Scientist: The target is a Pseudomonadota antibiotic biosynthesis monooxygenase, possibly one domain of it.

Target: MSAFNVVRFRVKPGQEAAFVDAHRDLAPAWPGLRRFALVQTGASSFCLIGEWQDMASIAAARPAMGAQLDRFRALLEDLGGGLGVTDPVSGEAVLEVQQVSAPTGP

Starting minibinder, 75 residues: SREDVELLRRAFRRMGGYLTPEMLREFASLDDAALAGVAREVADGLPADEFSEEERERVARLIRARVERYREARR

Folding the sequences together gives this model.
Amino acid sequence: MSAFNVVRFRVKPGQEAAFVDAHRDLAPAWPGLRRFALVQTGASSFCLIGEWQDMASIAAARPAMGAQLDRFRALLEDLGGGLGVTDPVSGEAVLEVQQVSAPTGP
Amino acid sequence: SREDVELLRRAFRRMGGYLTPEMLREFASLDDAALAGVAREVADGLPADEFSEEERERVARLIRARVERYREARR
């Protein structure tokens, strides 16, 4: 069963392009990461969505993700409420649906 | 304790994680050896100018203790 990690960020106004560029050059080779997308959810709000092999893979990658965060931490605003600069949630997929209009062949 | 909670919050804020039920579920998916390894890596990654050696060792222990309490509560 796949697992997903979703991390919300708020970026300092005016730093949005720098934040996206910091992720453009990422090439994470973290064991179990299948793909990720950086989603803009508002003018300065973003959400990083990662699809992983399993929950254990996410847990094992947390130290490396923390080190990666240091690369762009200065671009982020504190989210308040004791959260710091990130608001992560994660979990096992309990339903996965693949659309059948998939590519023809390899 | 409050001191322990605040120390973990400082550590996870620095590492980009939070002490939520979702994060504990995530760590609880590791076996004991893997959990010990991840807890050590989190502690070793904390900056020495922000966390003392004692605080870093304590973070490793607190992560493991927190996961164990999570597991016990779900039995």
């Amino acid at each position: 069963m796949s697992a997903f990690n979703v991390v919300r960020f708020r970026v300092k106004p005016g730093q949005e392009a720098a934040f996206v560029d910091a992720h453009r050059d990422l090439a994470p080779a973290w064991p179990g990461l299948r793909r990720f997308a950086l989603v803009q959810t508002g003018a300065s709000s973003f959400c990083l969505i990662g699809e992983w092999q399993d929950m254990a893979s996410i847990a094992a990658a947390r130290p490396a993700m923390g080190a990666q965060l240091d690369r762009f931490r200065a671009l982020l605003e504190d989210l308040g409420g004791g959260l710091g600069v990130t608001d992560p949630v994660s979990g096992e997929a309990v339903l996965e649906v693949q659309q059948v209009s998939a590519p023809t062949g390899p | 304790s409050r001191e322990d909670v605040e120390l973990l919050r400082r550590a996870f804020r620095r590492m980009g994680g939070y002490l939520t039920p979702e994060m504990l579920r995530e760590f609880a998916s590791l076996d004991d050896a893997a959990l010990a390894g991840v807890a050590r890596e989190v502690a070793d990654g904390l900056p020495a100018d922000e966390f003392s050696e004692e605080e870093r060792e304590r973070v490793a222990r607190l992560i493991r203790a927190r996961v164990e309490r999570y597991r016990e509560a779900r039995r």

Where is the site?

Colleague: It spans a helical stretch of the target, M55 to R73, and a loop and strand, L83 to E92. All structures and shifts in binding here are predicted, not measured.

Scientist: How does binding shift with binder changes Y18→D and E26→D?

Colleague: Sharply downward, in the prediction. Binder Y18, in a loop, rests on target T86 and P88. Binder E26, in helix 2, lies against target M55, I58 and A59, salt-bridges R62 and hydrogen-bonds S90. The variant has no reliable placement. Aspartate may be too short for either job, though the changes aren't separated.

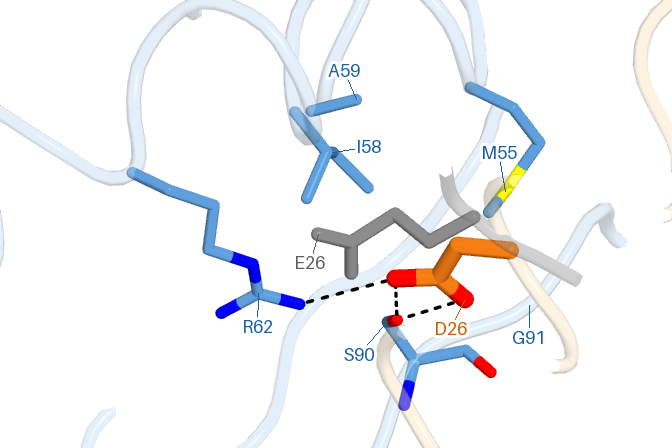
Binder E26→D near target M55, R62 and S90, with the old side chain gray, the new one orange and target residues blue. In every panel, a dashed line is a polar contact in that particular model; the text counts only contacts that most of the models share.

Scientist: Should I expect M15→H with E26→L to boost binding?

Colleague: No, expect a steep decline. Binder M15, in helix 1, covers target P63 and G66, and the variant's position is uncertain. Histidine is more polar than methionine, and leucine cannot form a salt bridge, so either could be responsible.

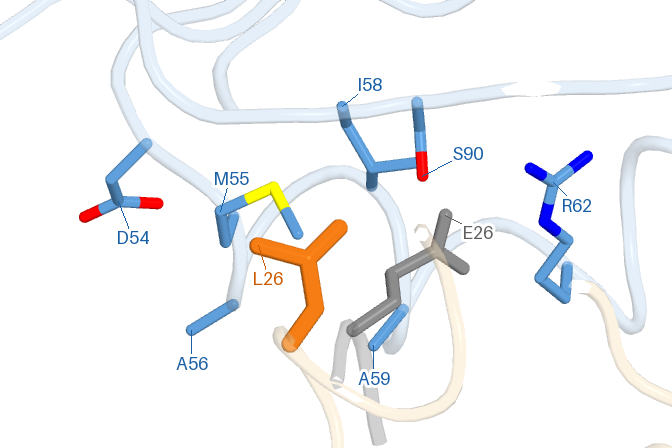
Binder E26→L, overlaid on the earlier pose, near target M55, R62 and S90.

Scientist: Should I prioritize M23→E?

Colleague: No, predicted binding falls greatly. Binder M23, in helix 2, leans on target R62. Glutamate might seem a natural partner for arginine, yet no convincing complex emerges. Perhaps this spot needs a nonpolar side chain.

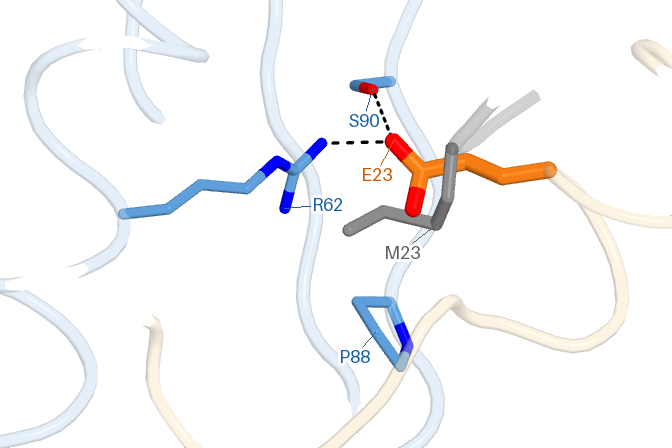
Binder M23→E near target R62, P88 and S90.

Scientist: What happens with R13→Y and V38→W?

Colleague: Computed binding shifts far downward. Binder R13, in helix 1, hydrogen-bonds the target G82 backbone, while binder V38, in helix 3, touches target A60 and P63. The variant can't be placed reliably; a lost hydrogen bond or crowding by tryptophan could explain that.

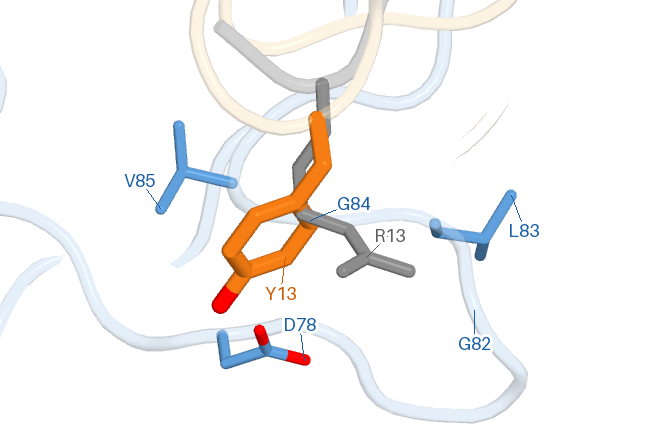
Binder R13→Y, overlaid on the earlier pose, near target G82, L83 and G84.

Scientist: Is E41→F likely to boost binding?

Colleague: No, expect a large decline. Binder E41, in helix 3, sits against target P63. Aromatic rings often stack well on proline, but here the docking becomes uncertain, possibly for lack of room.

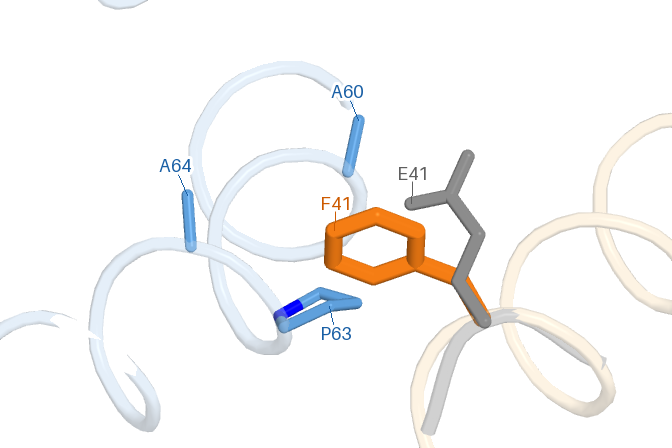
Binder E41→F, overlaid on the earlier pose, near target A60, P63 and A64.

Scientist: Does S29→A with V42→I deserve priority?

Colleague: Yes, predicted binding rises. In helix 2, binder A29 gives up serine's hydrogen bond to the target A56 backbone and nestles against target M55 and A56. In helix 3, binder I42 keeps valine's contact with target P63, while binder V38 loses target A60. Either change may improve the nonpolar fit. Both carry forward in the current lead.

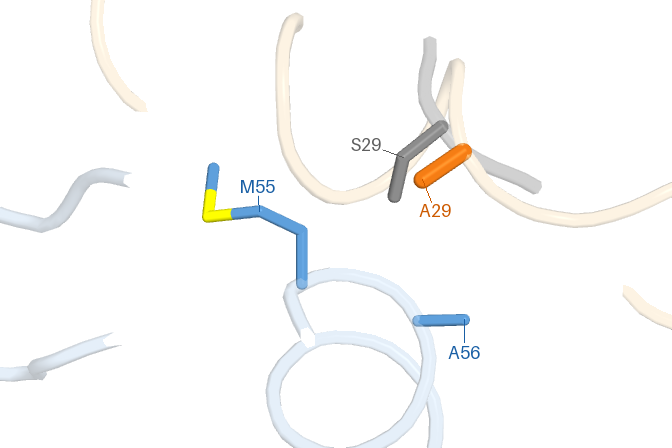
Binder S29→A beside target M55 and A56.

Scientist: How does that lead respond to M23→E with A29→L?

Colleague: Modelled binding drops sharply. Binder M23 meets target R62, and binder A29 meets target M55 and A56, but the variant has no dependable pose. M23→E already did badly alone, so leucine isn't necessarily at fault.

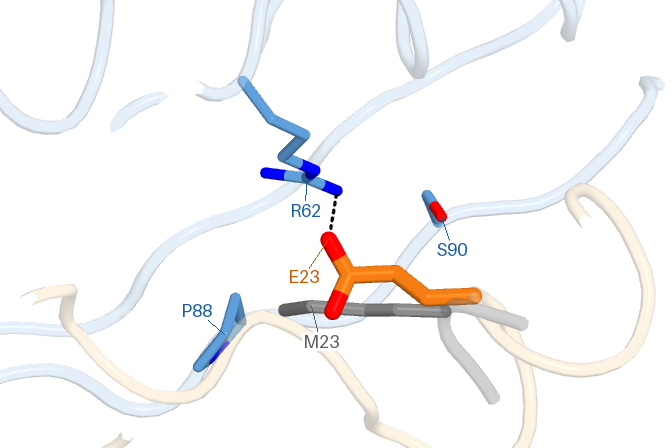
Binder M23→E beside target R62, P88 and S90.

Scientist: Should I expect a boost from G17→V with R64→L?

Colleague: Yes, a large one is predicted. Binder loop residue G17 only grazes target P88, whereas valine presses on target R62 and P88, plausibly filling a gap. Binder position 64, in helix 4, has no lasting target contact either way. Binder R13 gains a hydrogen bond to the target L83 backbone and binder R25 a salt bridge to target E92, while binder M15 leaves target G66. This step alone can't apportion credit. Both changes join the current lead.

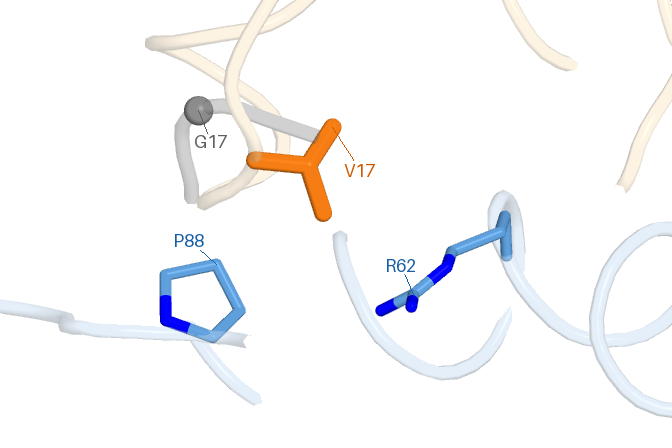
Binder G17→V beside target R62 and P88.

Scientist: Should I prioritize E26→I?

Colleague: No, computed binding falls steeply. Isoleucine can't reproduce glutamate's salt bridge to target R62 or its hydrogen bond to target S90, and no credible pose remains. This lone change suggests that nonpolar contact isn't enough here.

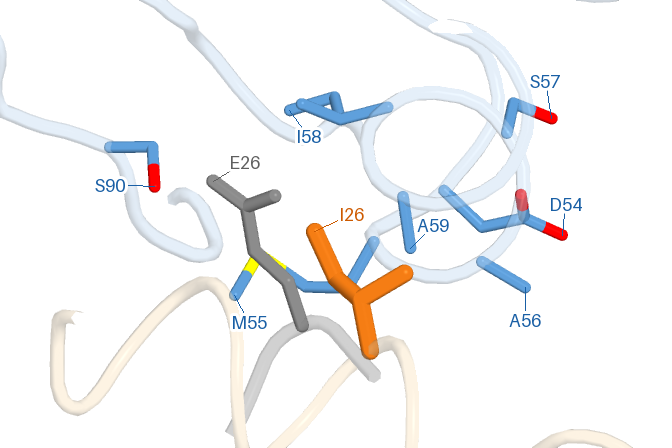
Binder E26→I, overlaid on the earlier pose, near target M55, I58 and S90.

Scientist: How does binding shift, if at all, with E41→A?

Colleague: Upward, in the prediction. Alanine still touches target P63, and binder Y18 gains a hydrogen bond to the target L83 backbone. Removing a charge beside the nonpolar proline may make that surface easier to bury. The current lead takes on A41.

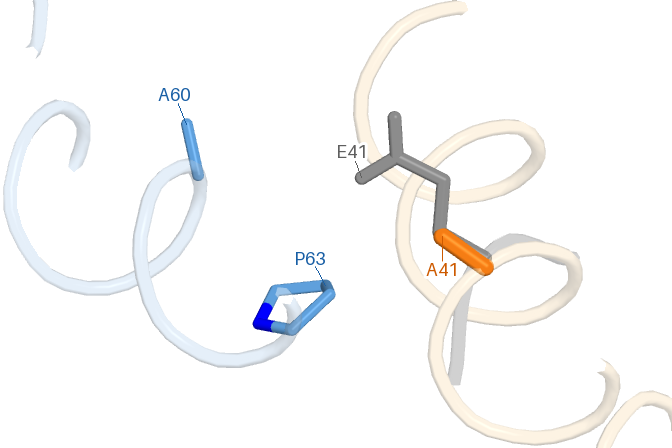
Binder E41→A beside target A60 and P63.

Scientist: Would R14→D with V17→W boost binding?

Colleague: No, expect a major decline. Binder R14, in helix 1, salt-bridges target D70, which aspartate would probably repel. Tryptophan may also overfill valine's place against target R62 and P88. Without a trustworthy pose, both remain guesses.

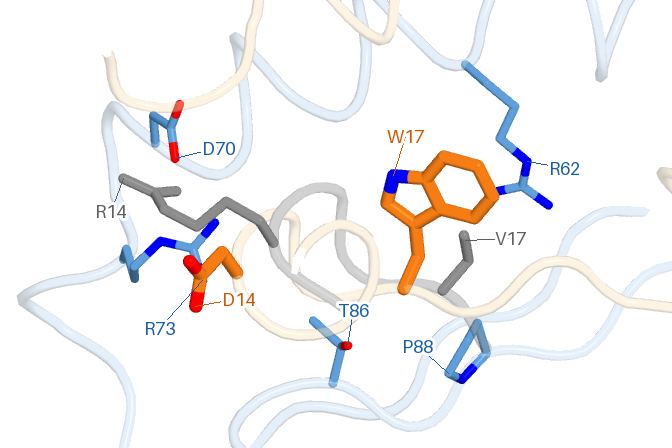
Binder R14→D and V17→W, overlaid on the earlier pose, near target R62, D70, R73 and P88.

Scientist: Is V17→G worth prioritizing?

Colleague: No, predicted binding falls a long way. Glycine loses valine's hold on target R62 and only brushes target T86 and P88. Binder Y18 also loses its hydrogen bonds to the target L83 and T86 backbone. Since binder L64 stays, this step isolates valine's value, which may include steadying the loop.

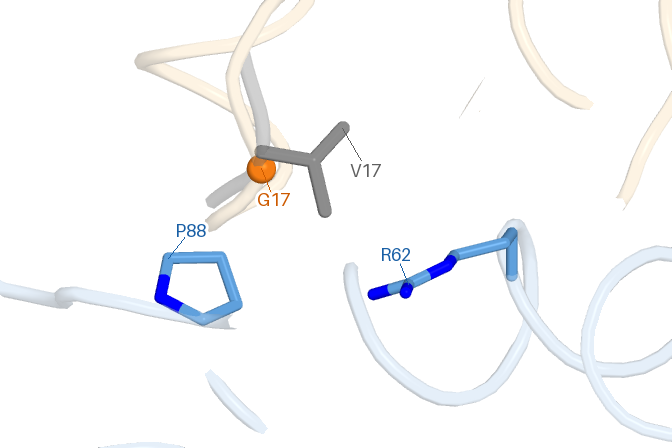
Binder V17→G beside target R62 and P88.

Scientist: Which way does Y18→M move binding?

Colleague: Downward, as modelled. Tyrosine hydrogen-bonds the target L83 and T86 backbone and lies on target P88, while methionine merely skims target G82. Binder E26 gains packing against target R62, apparently too little to compensate.

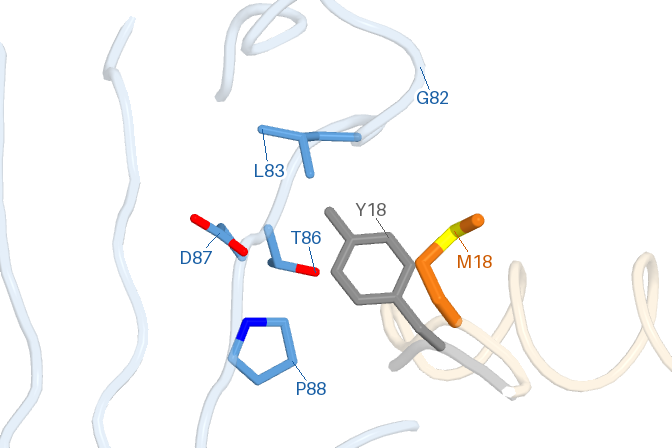
Binder Y18→M near target G82, L83, T86 and P88.

Scientist: Should I expect R14→H with G16→N to help?

Colleague: No, expect much weaker binding. Histidine keeps the backbone hydrogen bond to target R73 and removes a like-charge pairing with it, but loses the salt bridge to target D70. In the binder loop, asparagine touches target T86 without glycine's backbone hydrogen bond. Binder M15 and V17 lose target R62 and P88, respectively. New bonds from binder R13 to target R73 and D78 don't seem to cover those losses.

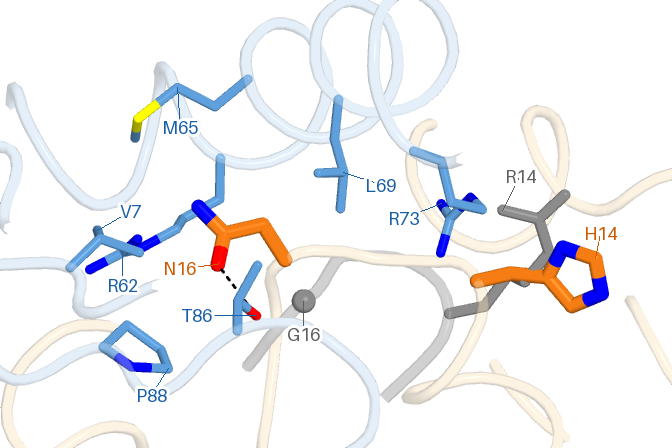
Binder G16→N and R14→H near target R62, R73, T86 and P88.

Scientist: Should E22→K with E26→V be a priority?

Colleague: No, computed binding falls heavily. Binder E22, in helix 2, has no persistent target contact, whereas E26 bonds to target R62 and S90. The variant's placement is unresolved. Losing E26 is the likelier cause, though lysine may contribute.

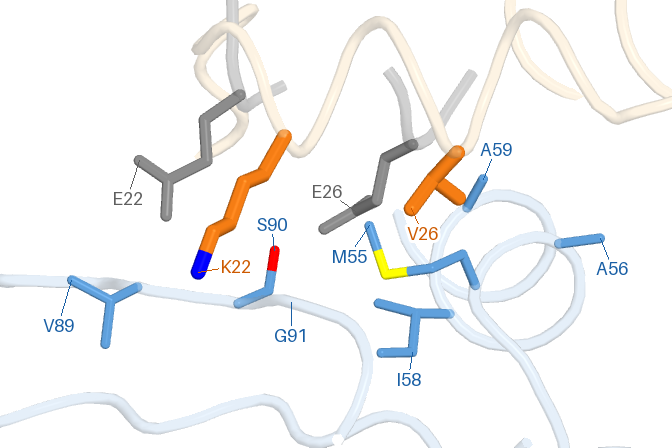
Binder E26→V and E22→K, overlaid on the earlier pose, near target M55, A59 and S90.

Scientist: How does binding shift with R13→H and A41→L?

Colleague: Far downward, by prediction. Binder R13 now hydrogen-bonds target T86 and the L83 backbone, and binder A41 meets target P63. No clear pose emerges; histidine may lack the reach, or leucine may crowd the proline.

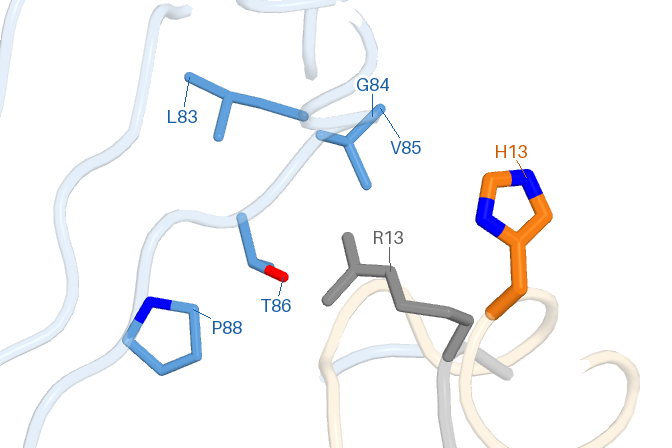
Binder R13→H, overlaid on the earlier pose, near target L83, G84 and T86.

Scientist: Can I expect a boost from M23→A with L30→M?

Colleague: No, a large decline is predicted. Binder M23 now hardly reaches target R62, while binder loop residue L30 covers target A56, A59 and A60. Leucine's shape may suit that alanine patch, but with the variant's docking uncertain, the contacts don't settle the cause.

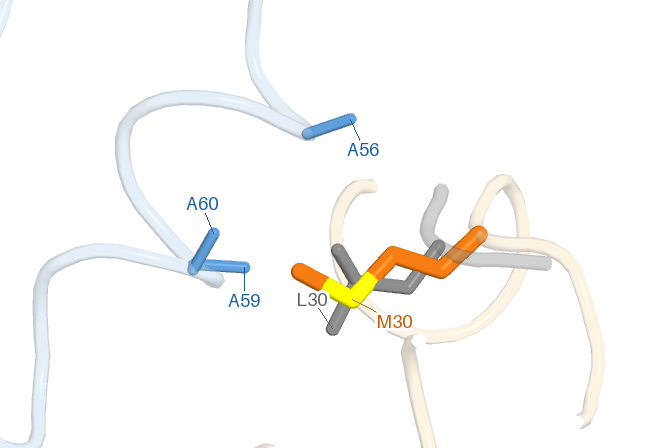
Binder L30→M, overlaid on the earlier pose, near target A56, A59 and A60.

Scientist: Should I prioritize M15→V with L30→S?

Colleague: No, modelled binding falls sharply. Binder M15 now rests on target R62, and binder L30 on the alanine patch. The variant lacks a reliable fit, perhaps because both replacements are shorter and serine is polar.

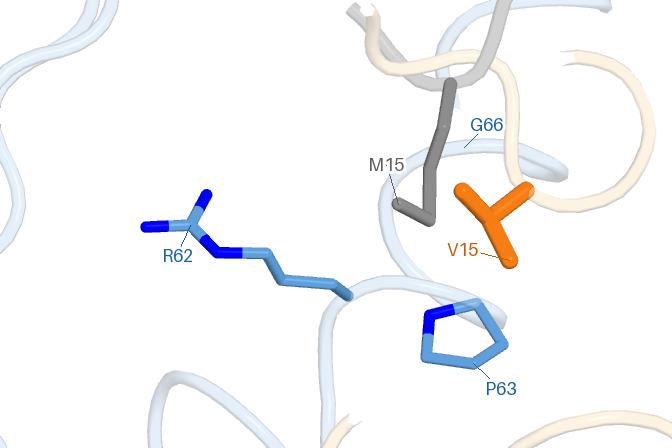
Binder M15→V near target R62, P63 and G66.

Scientist: Which design is best overall?

Colleague: The one carrying G17→V, S29→A, E41→A, V42→I and R64→L. It has a confidently modelled interface and is predicted to bind far better than the start.

Its sequence: SREDVELLRRAFRRMGVYLTPEMLREFAALDDAALAGVARAIADGLPADEFSEEERERVARLILARVERYREARR

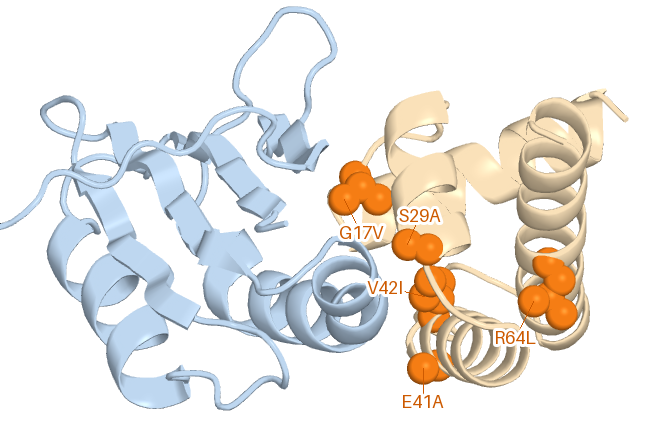
The final complex, with the target pale blue, the binder pale orange and side chains that differ from the start as orange spheres.

Scientist: So what does this target want from a binder?

Colleague: The predictions favor surrounding target R62 with a glutamate at binder position 26 and nonpolar side chains from binder M15, V17 and F27. Along the target's loop, they favor hydrogen bonds from binder R13, Y18 and the G16 backbone, with binder R14 pairing with target D70 nearby. The target's M55, A56, A59, A60 and P63 surface suits alanine at binder positions 29 and 41, and branched nonpolar side chains at 30, 38 and 42.

On the binder, single changes argue against isoleucine at 26, glutamate at 23, phenylalanine at 41, glycine at 17 and methionine at 18. The predictions also disfavor the replacements tried for R13, R14, M15, G16 and L30, and tryptophan at 17 or 38, though those warnings rest only on paired changes.